Changing a minibinder against thioredoxin-like protein YdfQ

The target was thioredoxin-like protein YdfQ, from Bacillales.

Target sequence: MKKVHELTTIKMTEEFLQNHALSFLFVSRPDCSVCHAVLPKLRELLDKYPQIHLGHIDASKVEEVAEKFLIFTVPIMLLMIEGKEYIREDRFVRFDQLEEKLDQIYEMYTE

Starting binder: SLVAEFRREVERIRAELRRRGLTEDEIEAVVGALAELFREFLRAGPTDEEKDEFMESVREFLAEAFRDNPELAERLADLMERFLEKLMEKYRAQ

Predicted structure:
Amino acid sequence: MKKVHELTTIKMTEEFLQNHALSFLFVSRPDCSVCHAVLPKLRELLDKYPQIHLGHIDASKVEEVAEKFLIFTVPIMLLMIEGKEYIREDRFVRFDQLEEKLDQIYEMYTE
Amino acid sequence: SLVAEFRREVERIRAELRRRGLTEDEIEAVVGALAELFREFLRAGPTDEEKDEFMESVREFLAEAFRDNPELAERLADLMERFLEKLMEKYRAQ
């Protein structure tokens, strides 16, 4: 099961992005039932991509994340490549379509 | 900040849609689309020209999303336009 890195500050988040060329951020809130349903499915999908590192951010505790990543709803799922945003999904994510995007990107960047 | 101001506006929009009887999924679909447009506006640079393009996009989206309720589409567009005028006034004065 894909390891989840808990990112409890904006500084940890910035360091996570610097330390991992392929980073996937999952931004949630504790009272978000959709977030709780999505995370296990995301972890299962991301098991396909060993070099993608999964970070979780509780937006209620790391309030700066809304400003930094322009977040107005949760859940938000971001693929970051070398600190730049390439994929943004929300609660209406289609995991089959996300997998297709990830397959293309992962092949290009990991060869 | 512009992000903080829009987060407050999003809460007003959620409240209005909830009063009108929309489901949480319908509300979040509308809010998500408006948020996408606002992110584009911020990334393009929030100038008066980009404000006009943003409002055109907002009006087109709301007209389609609420084609069976044009009064609601107009009200939401007016709320967004008033919000944006106040936002631009505030940030031009800085």
């Amino acid at each position: 099961m894909k390891k989840v890195h808990e990112l409890t500050t904006i500084k940890m988040t910035e360091e996570f992005l610097q330390n991992h060329a392929l980073s996937f951020l999952f931004v949630s809130r504790p009272d978000c039932s959709v977030c709780h349903a999505v995370l296990p499915k995301l972890r299962e999908l991301l098991d396909k991509y060993p070099q993608i590192h999964l970070g979780h951010i509780d937006a209620s505790k790391v309030e700066e994340v809304a400003e930094k990543f322009l977040i107005f709803t949760v859940p938000i799922m971001l693929l970051m490549i070398e600190g730049k945003e390439y994929i943004r999904e929300d609660r209406f994510v289609r995991f089959d379509q996300l997998e297709e995007k990830l397959d293309q990107i992962y092949e290009m960047y990991t060869e | 900040s512009l992000v903080a101001e829009f987060r407050r506006e999003v809460e007003r929009i959620r409240a209005e849609l909830r009063r009108r009887g929309l489901t949480e999924d319908e509300i979040e679909a509308v809010v998500g689309a408006l948020a996408e447009l606002f992110r584009e506006f911020l990334r393009a640079g929030p100038t008066d020209e980009e404000k006009d393009e943003f409002m055109e996009s907002v009006r087109e989206f709301l007209a389609e999303a609420f084609r069976d309720n044009p009064e609601l589409a107009e009200r939401l567009a007016d709320l967004m336009e008033r919000f944006l005028e106040k936002l631009m006034e505030k940030y031009r004065a800085q």

Every structure and binding outcome described here came from computational prediction, and none was measured.

1. Applied to the starting binder, the first template, F6M, R14M and D25E were predicted to strongly disfavor binding. In the binder's first helix, F6 had rested against target F72 and R14 had hydrogen-bonded to that residue's backbone, while D25 in the second helix had formed a salt bridge with target R91. The variant could not be placed reliably. A methionine side chain cannot replace arginine's hydrogen bond, which may have contributed.

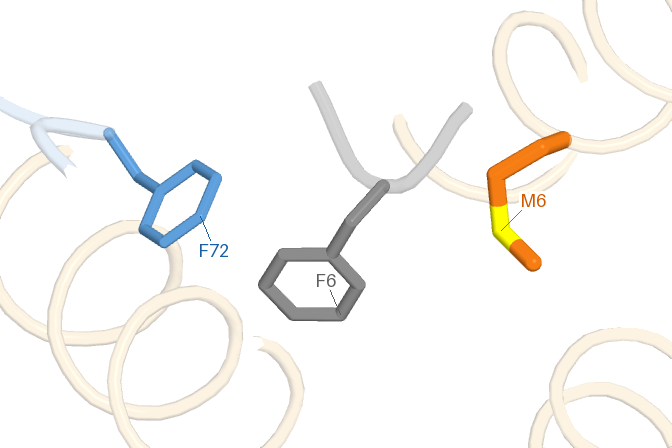
F6M near target F72, overlaid on the template's pose, with the old side chain gray, the new one orange and the target's residues blue. These views use one predicted model apiece and draw its polar contacts as dashes; a bond that most other predictions lack is treated as absent in the text.

2. The R7L and R39P variant, modelled in complex with the target, was seemingly a much weaker binder. Binder R7 had touched target A66 and F72 and hydrogen-bonded to the I71 backbone, while binder R39 had lain against target L70 and R88. No dependable pose emerged. Leucine could not keep that hydrogen bond, and proline probably disturbed the second helix.

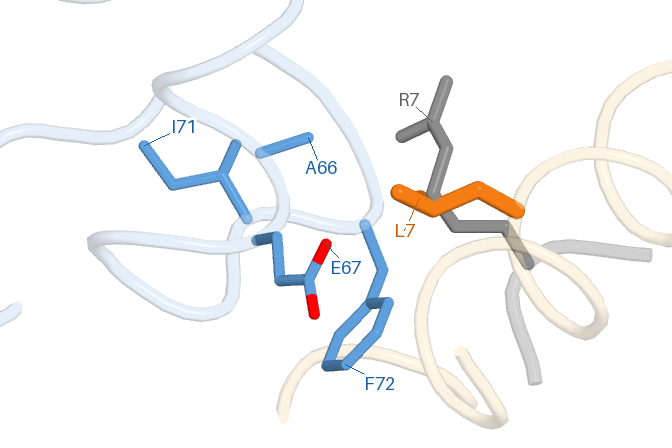
R7L with target A66, E67, I71 and F72.

3. With R7A, E9R and E28W, the modelled complex seemed far more loosely bound. Binder E28 had leaned on target R91 and F92 from the second helix, whereas E9 in the first had no consistent partner. Alanine removed most of the R7 side chain, a plausible cost, but the binder's position was too uncertain to show what any new residue did.

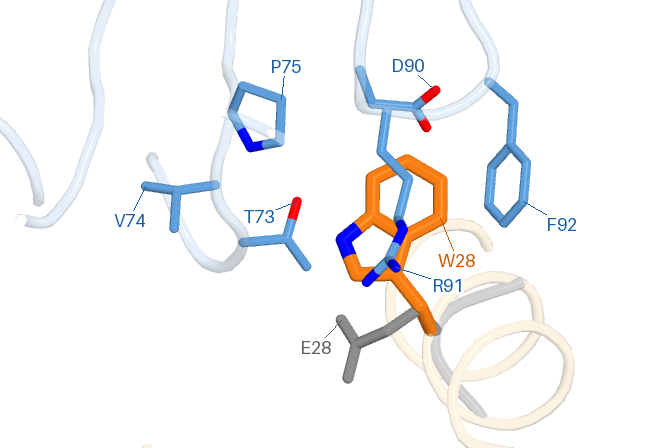
E28W overlaid on the template's pose, with target residues including T73, R91 and F92.

4. Predicted binding after A4P, D25E and E28W was far weaker. Binder A4 had only grazed target E67, while D25 and E28 had both engaged the target loop carrying R91. The model gave no trustworthy arrangement. Proline may have unsettled the first helix, though its effect could not be separated from the other two changes.

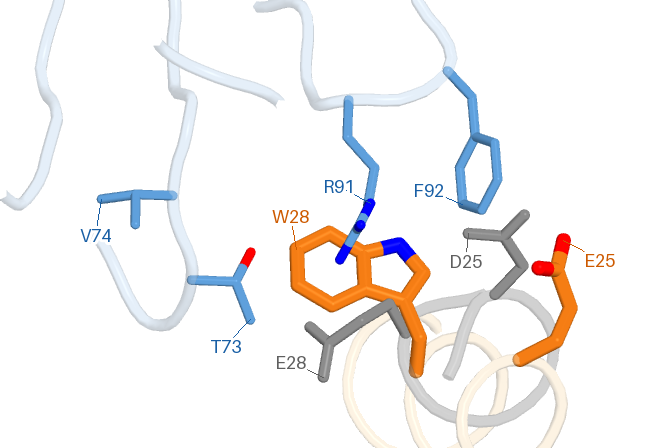
E28W and D25E with target T73, V74, R91 and F92.

5. Applied to the template, R14I, E28I and R43Y heavily disfavored binding in the prediction. The binder lost the side chains that had hydrogen-bonded to the backbone of target F72, contacted target R91 and F92, and formed a salt bridge with target E85, respectively. Giving up those polar interactions may have hurt, but without a reliable pose the new contacts were unknown.

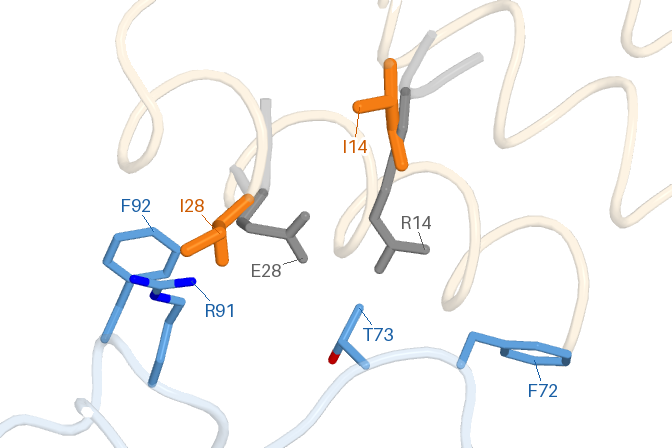
E28I and R14I overlaid on the template's pose, with target F72, T73, R91 and F92.

6. Modelled with the target, the A35L, F38W and R39Y variant appeared to be a much weaker binder. In the second helix, A35 and F38 had both met target F72, and R39 had met target L70 and R88. Bulkier residues might have crowded the F72 ring, although the binder could not be positioned with confidence. The starting sequence remained the template.

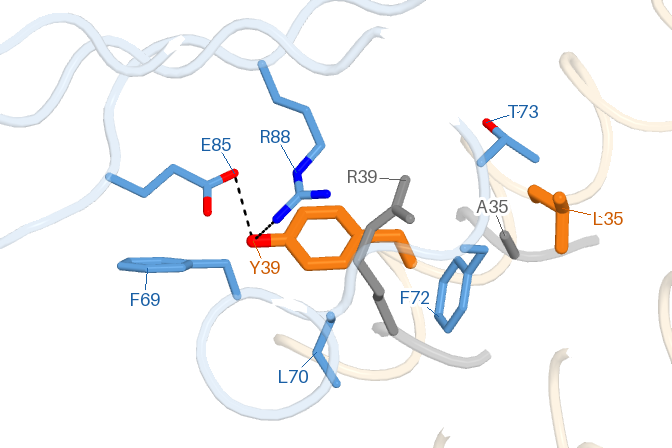
R39Y and A35L with target residues including L70, F72 and R88.

7. With V10L and A29R, the predicted complex seemed more tightly bound. In the first helix, V10 had scarcely reached target F72, and the longer leucine now packed against it, plausibly burying more of the ring. In the second helix, the new arginine kept alanine's contact with target F92. Binder V3 also gained contact with target A66, while binder R7 came near the like charge of the target's own R29. Neither change was tested alone, and both entered the template.

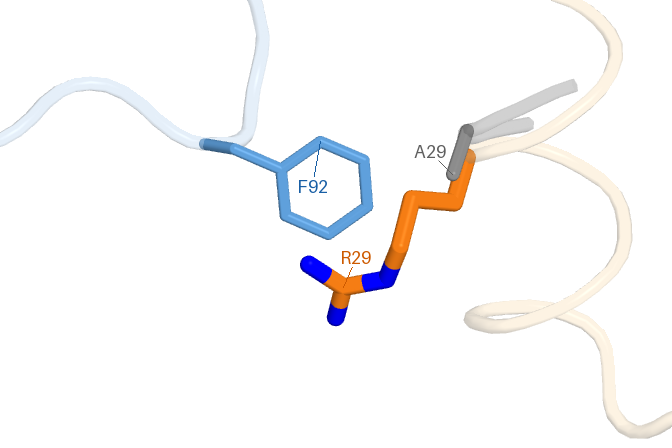
A29R with target F92.

8. Computed binding after F6M, E28W and Y91H was stronger. Binder E28 had touched only target R91 in this template, but tryptophan spread across target T73, R91 and F92, a surface likely to suit its broad ring. Binder M6 kept the contact with target F72, and binder position 91, in the fourth helix, had no steady contact either way. All three were kept. F6M and E28W had each appeared in losing designs, so a poor combination had not ruled out its individual members.

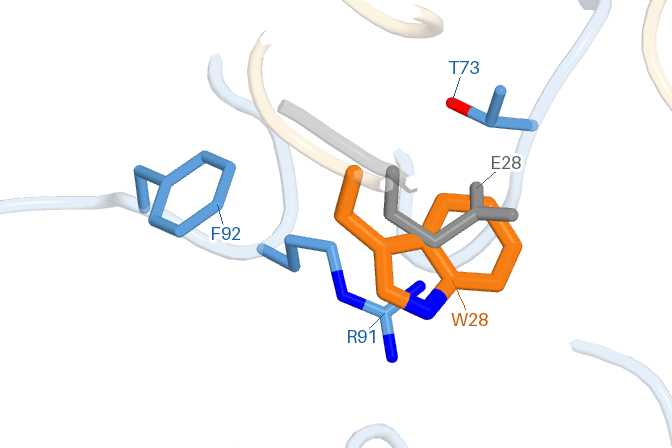
E28W with target T73, R91 and F92.

9. Applied to the template, P46I, E50N and L87F were predicted to favor binding. These binder positions lay in a loop, the third helix and the fourth helix, and none made steady contact with the target before or after. Elsewhere, binder V3 gained a backbone hydrogen bond to target E67 and contact with target L70. A subtle adjustment of the fold was possible, but direct contacts did not explain the gain. This design became the template.

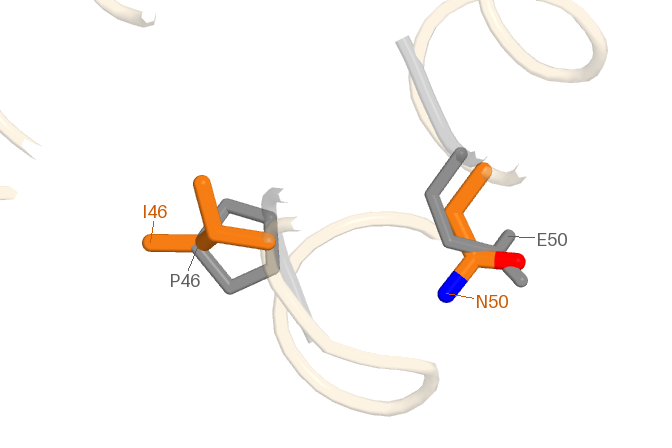
P46I and E50N, with no target residue close enough to draw.

10. The L2E, V3L and R29K variant was seemingly a far weaker binder when modelled with the target. At the start of the first helix, L3 still touched target E67, L70 and F72 but lost valine's A66 contact and backbone hydrogen bond to E67. Binder position 2 lost its faint contact with target E67, while binder K29 stayed on target F92. Compact valine may have seated the helix better.

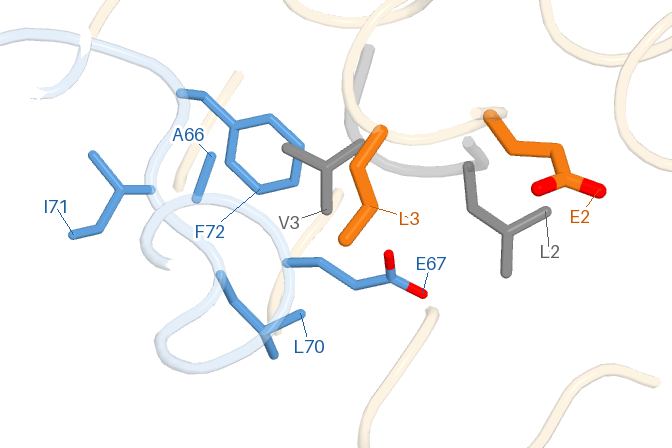
V3L and L2E with target A66, E67, L70, I71 and F72.

11. With L2H, V3M and L42M, the computed complex looked much more loosely bound. Binder M3 reached target I71, and M42 in the second helix settled against target L70, which leucine had only brushed. Binder R7 also no longer sat near target R29. However, binder H2 made no steady contact, and M3 lost both target A66 and the backbone hydrogen bond to E67, again hinting that a longer side chain fitted poorly there.

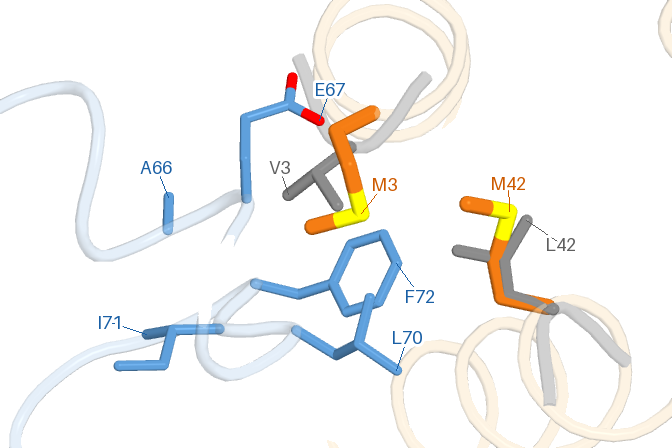
V3M and L42M with target A66, E67, L70, I71 and F72.

12. Binding after R7W, W28E and R29Y was predicted to be far weaker. Binder W7 touched target R29, I71, F72 and T73 without arginine's like charge, and binder Y29 stayed against target F92. Binder E28 kept target R91 but gave up T73 and F92, while binder D25 regained its salt bridge with target R91. Losing the tryptophan at 28 may have outweighed these gains, or the one at 7 may have fitted poorly despite its contacts.

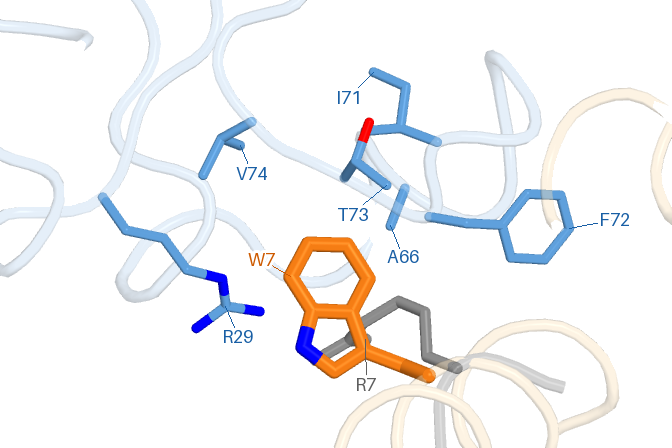
R7W with target residues including R29, I71, F72 and T73.

13. Applied to the template, R7A and F54E were expected to strongly disfavor binding. Alanine removed the charge near target R29 but hardly reached target F72. Binder R39 gained contact with that ring, while binder V3 lost target L70 and its backbone hydrogen bond to E67. Position 54, in the binder's third helix, had no steady target contact in either form, so any harm from swapping its aromatic ring for a charge probably came through the fold.

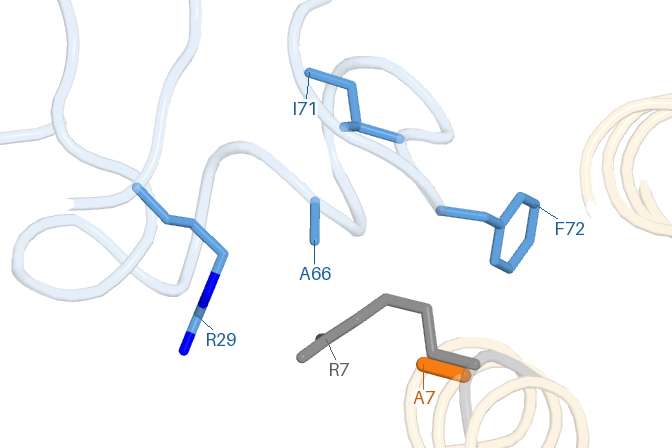
R7A with target R29, A66, I71 and F72.

14. The L2S, A35I and R43I variant, modelled on the target, seemed a much weaker binder. Binder S2 gained a backbone hydrogen bond to target E67, and I35 touched target T73 as well as F72, but binder L10 lost its hold on F72. Binder I43 kept target L70 and shed the like charge near R88, at the cost of the salt bridge to target E85. Crowding around F72 and the missing bridge were both plausible causes.

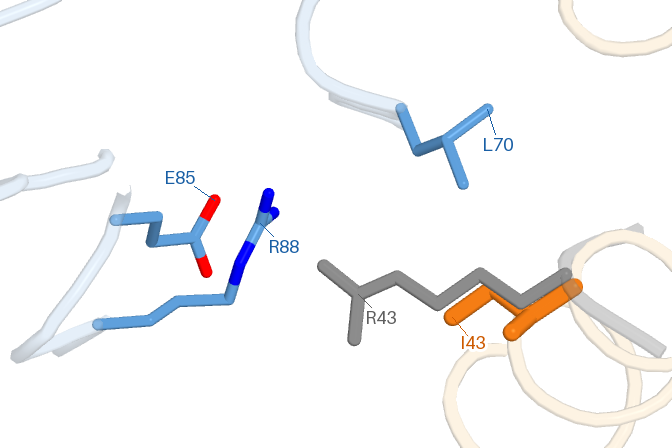
R43I with target L70, E85 and R88.

15. With W28D and R39M, the complex seemed far looser in the prediction. Binder D28 formed a salt bridge with target R91 and still touched F92, but lost T73. Binder M39 kept target L70 and R88 and removed the like charge beside R88, yet lost arginine's hydrogen bond to the L70 backbone. Better charge matching apparently did not make up for the lost ring and hydrogen bond.

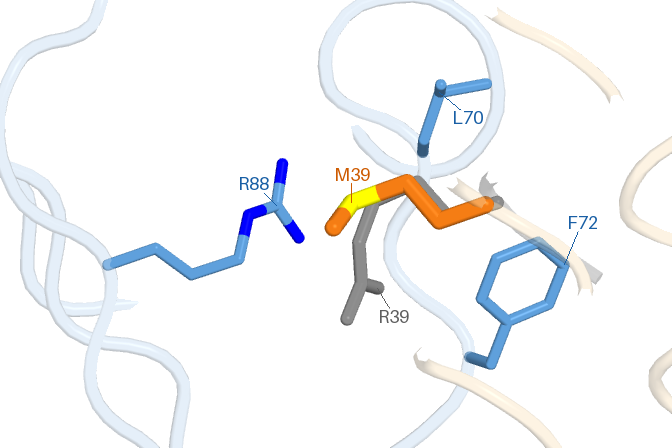
R39M with target L70, F72 and R88.

16. Modelled binding after M6F, R7A and R29D was much weaker. Binder F6 met target F72 as methionine had, but A7 and the unchanged L10 both lost that contact, and binder D29 only skimmed target F92. Binder S1 gained some packing against target E67. Thinner coverage of the two target phenylalanines was a likely explanation.

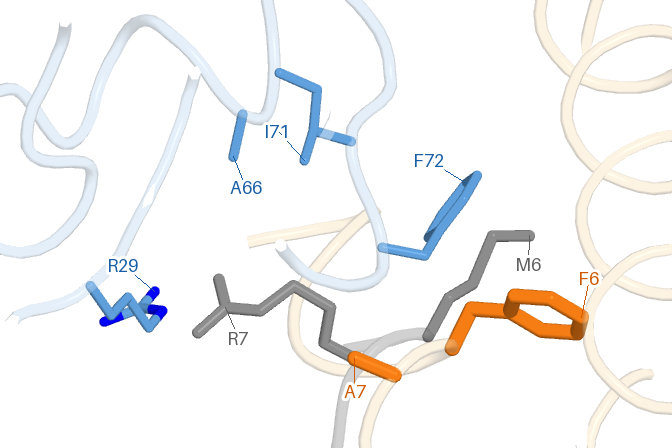
R7A and M6F with target R29, A66, I71 and F72.

17. Applied to the template, V3Y, R7E and R29V sharply disfavored predicted binding. Binder V3 had nestled among target A66, E67, L70 and F72, with binder R7 on target F72 and binder R29 on target F92. Glutamate could in principle have paired with target R29, but no reliable pose supported that idea. Tyrosine may have been too large for valine's site.

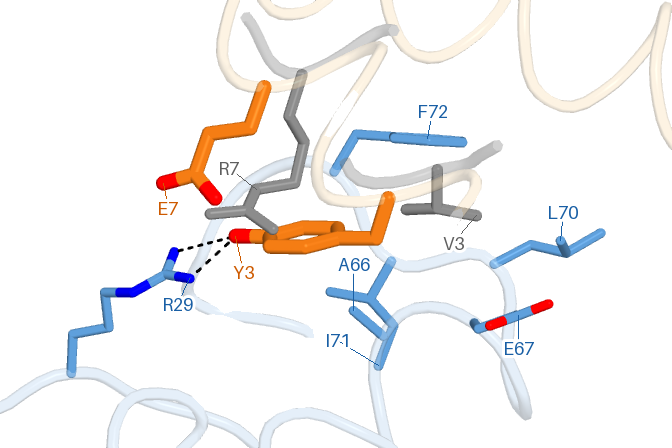
V3Y and R7E with target residues including R29, A66, E67 and F72.

18. The L10F, R39I and R43V variant, modelled in complex with the target, was seemingly a far weaker binder. Binder L10 had packed against target F72, R39 had hydrogen-bonded to the backbone of target L70, and R43 had paired with target E85. The new placement was uncertain, but isoleucine and valine side chains could supply neither polar interaction, and phenylalanine may have crowded F72.

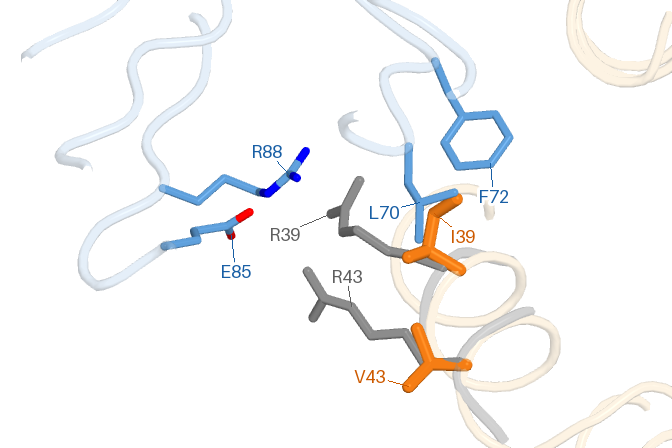
R39I and R43V overlaid on the template's pose, with target L70, F72, E85 and R88.

The best overall was design 9, carrying F6M, V10L, E28W, A29R, P46I, E50N, L87F and Y91H. It was predicted to bind far better than the starting binder, with a confidently modelled interface.

Final binder: SLVAEMRRELERIRAELRRRGLTEDEIWRVVGALAELFREFLRAGITDENKDEFMESVREFLAEAFRDNPELAERLADLMERFLEKFMEKHRAQ

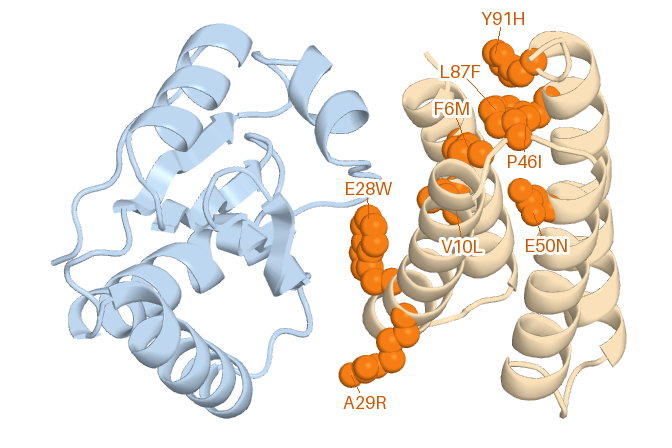
The final complex, with the target pale blue, the binder pale orange and side chains that differ from the start as orange spheres.

The predictions favored a binder that surrounded target F72 with closely fitted, mostly nonpolar side chains: V3, M6, R7 and L10 from the first helix, and A35 and F38 from the second. Small residues appeared to suit positions 3 and 35, with V3 also contacting target A66, E67 and L70. At the patch formed by target T73, R91 and F92, they favored a broad tryptophan at binder position 28, with arginine at 29 also resting on F92. Arginines at binder positions 39 and 43 supplied a hydrogen bond to the target L70 backbone and a salt bridge to target E85, despite the nearby positive charge of target R88.

The predictions disfavored designs that enlarged binder V3 or A35, put proline in a helix, removed W28, or replaced the arginines at 7, 14, 29, 39 or 43, even when this added contacts or relieved a like charge. Because changes always came in groups, each of these single-position preferences remained an inference.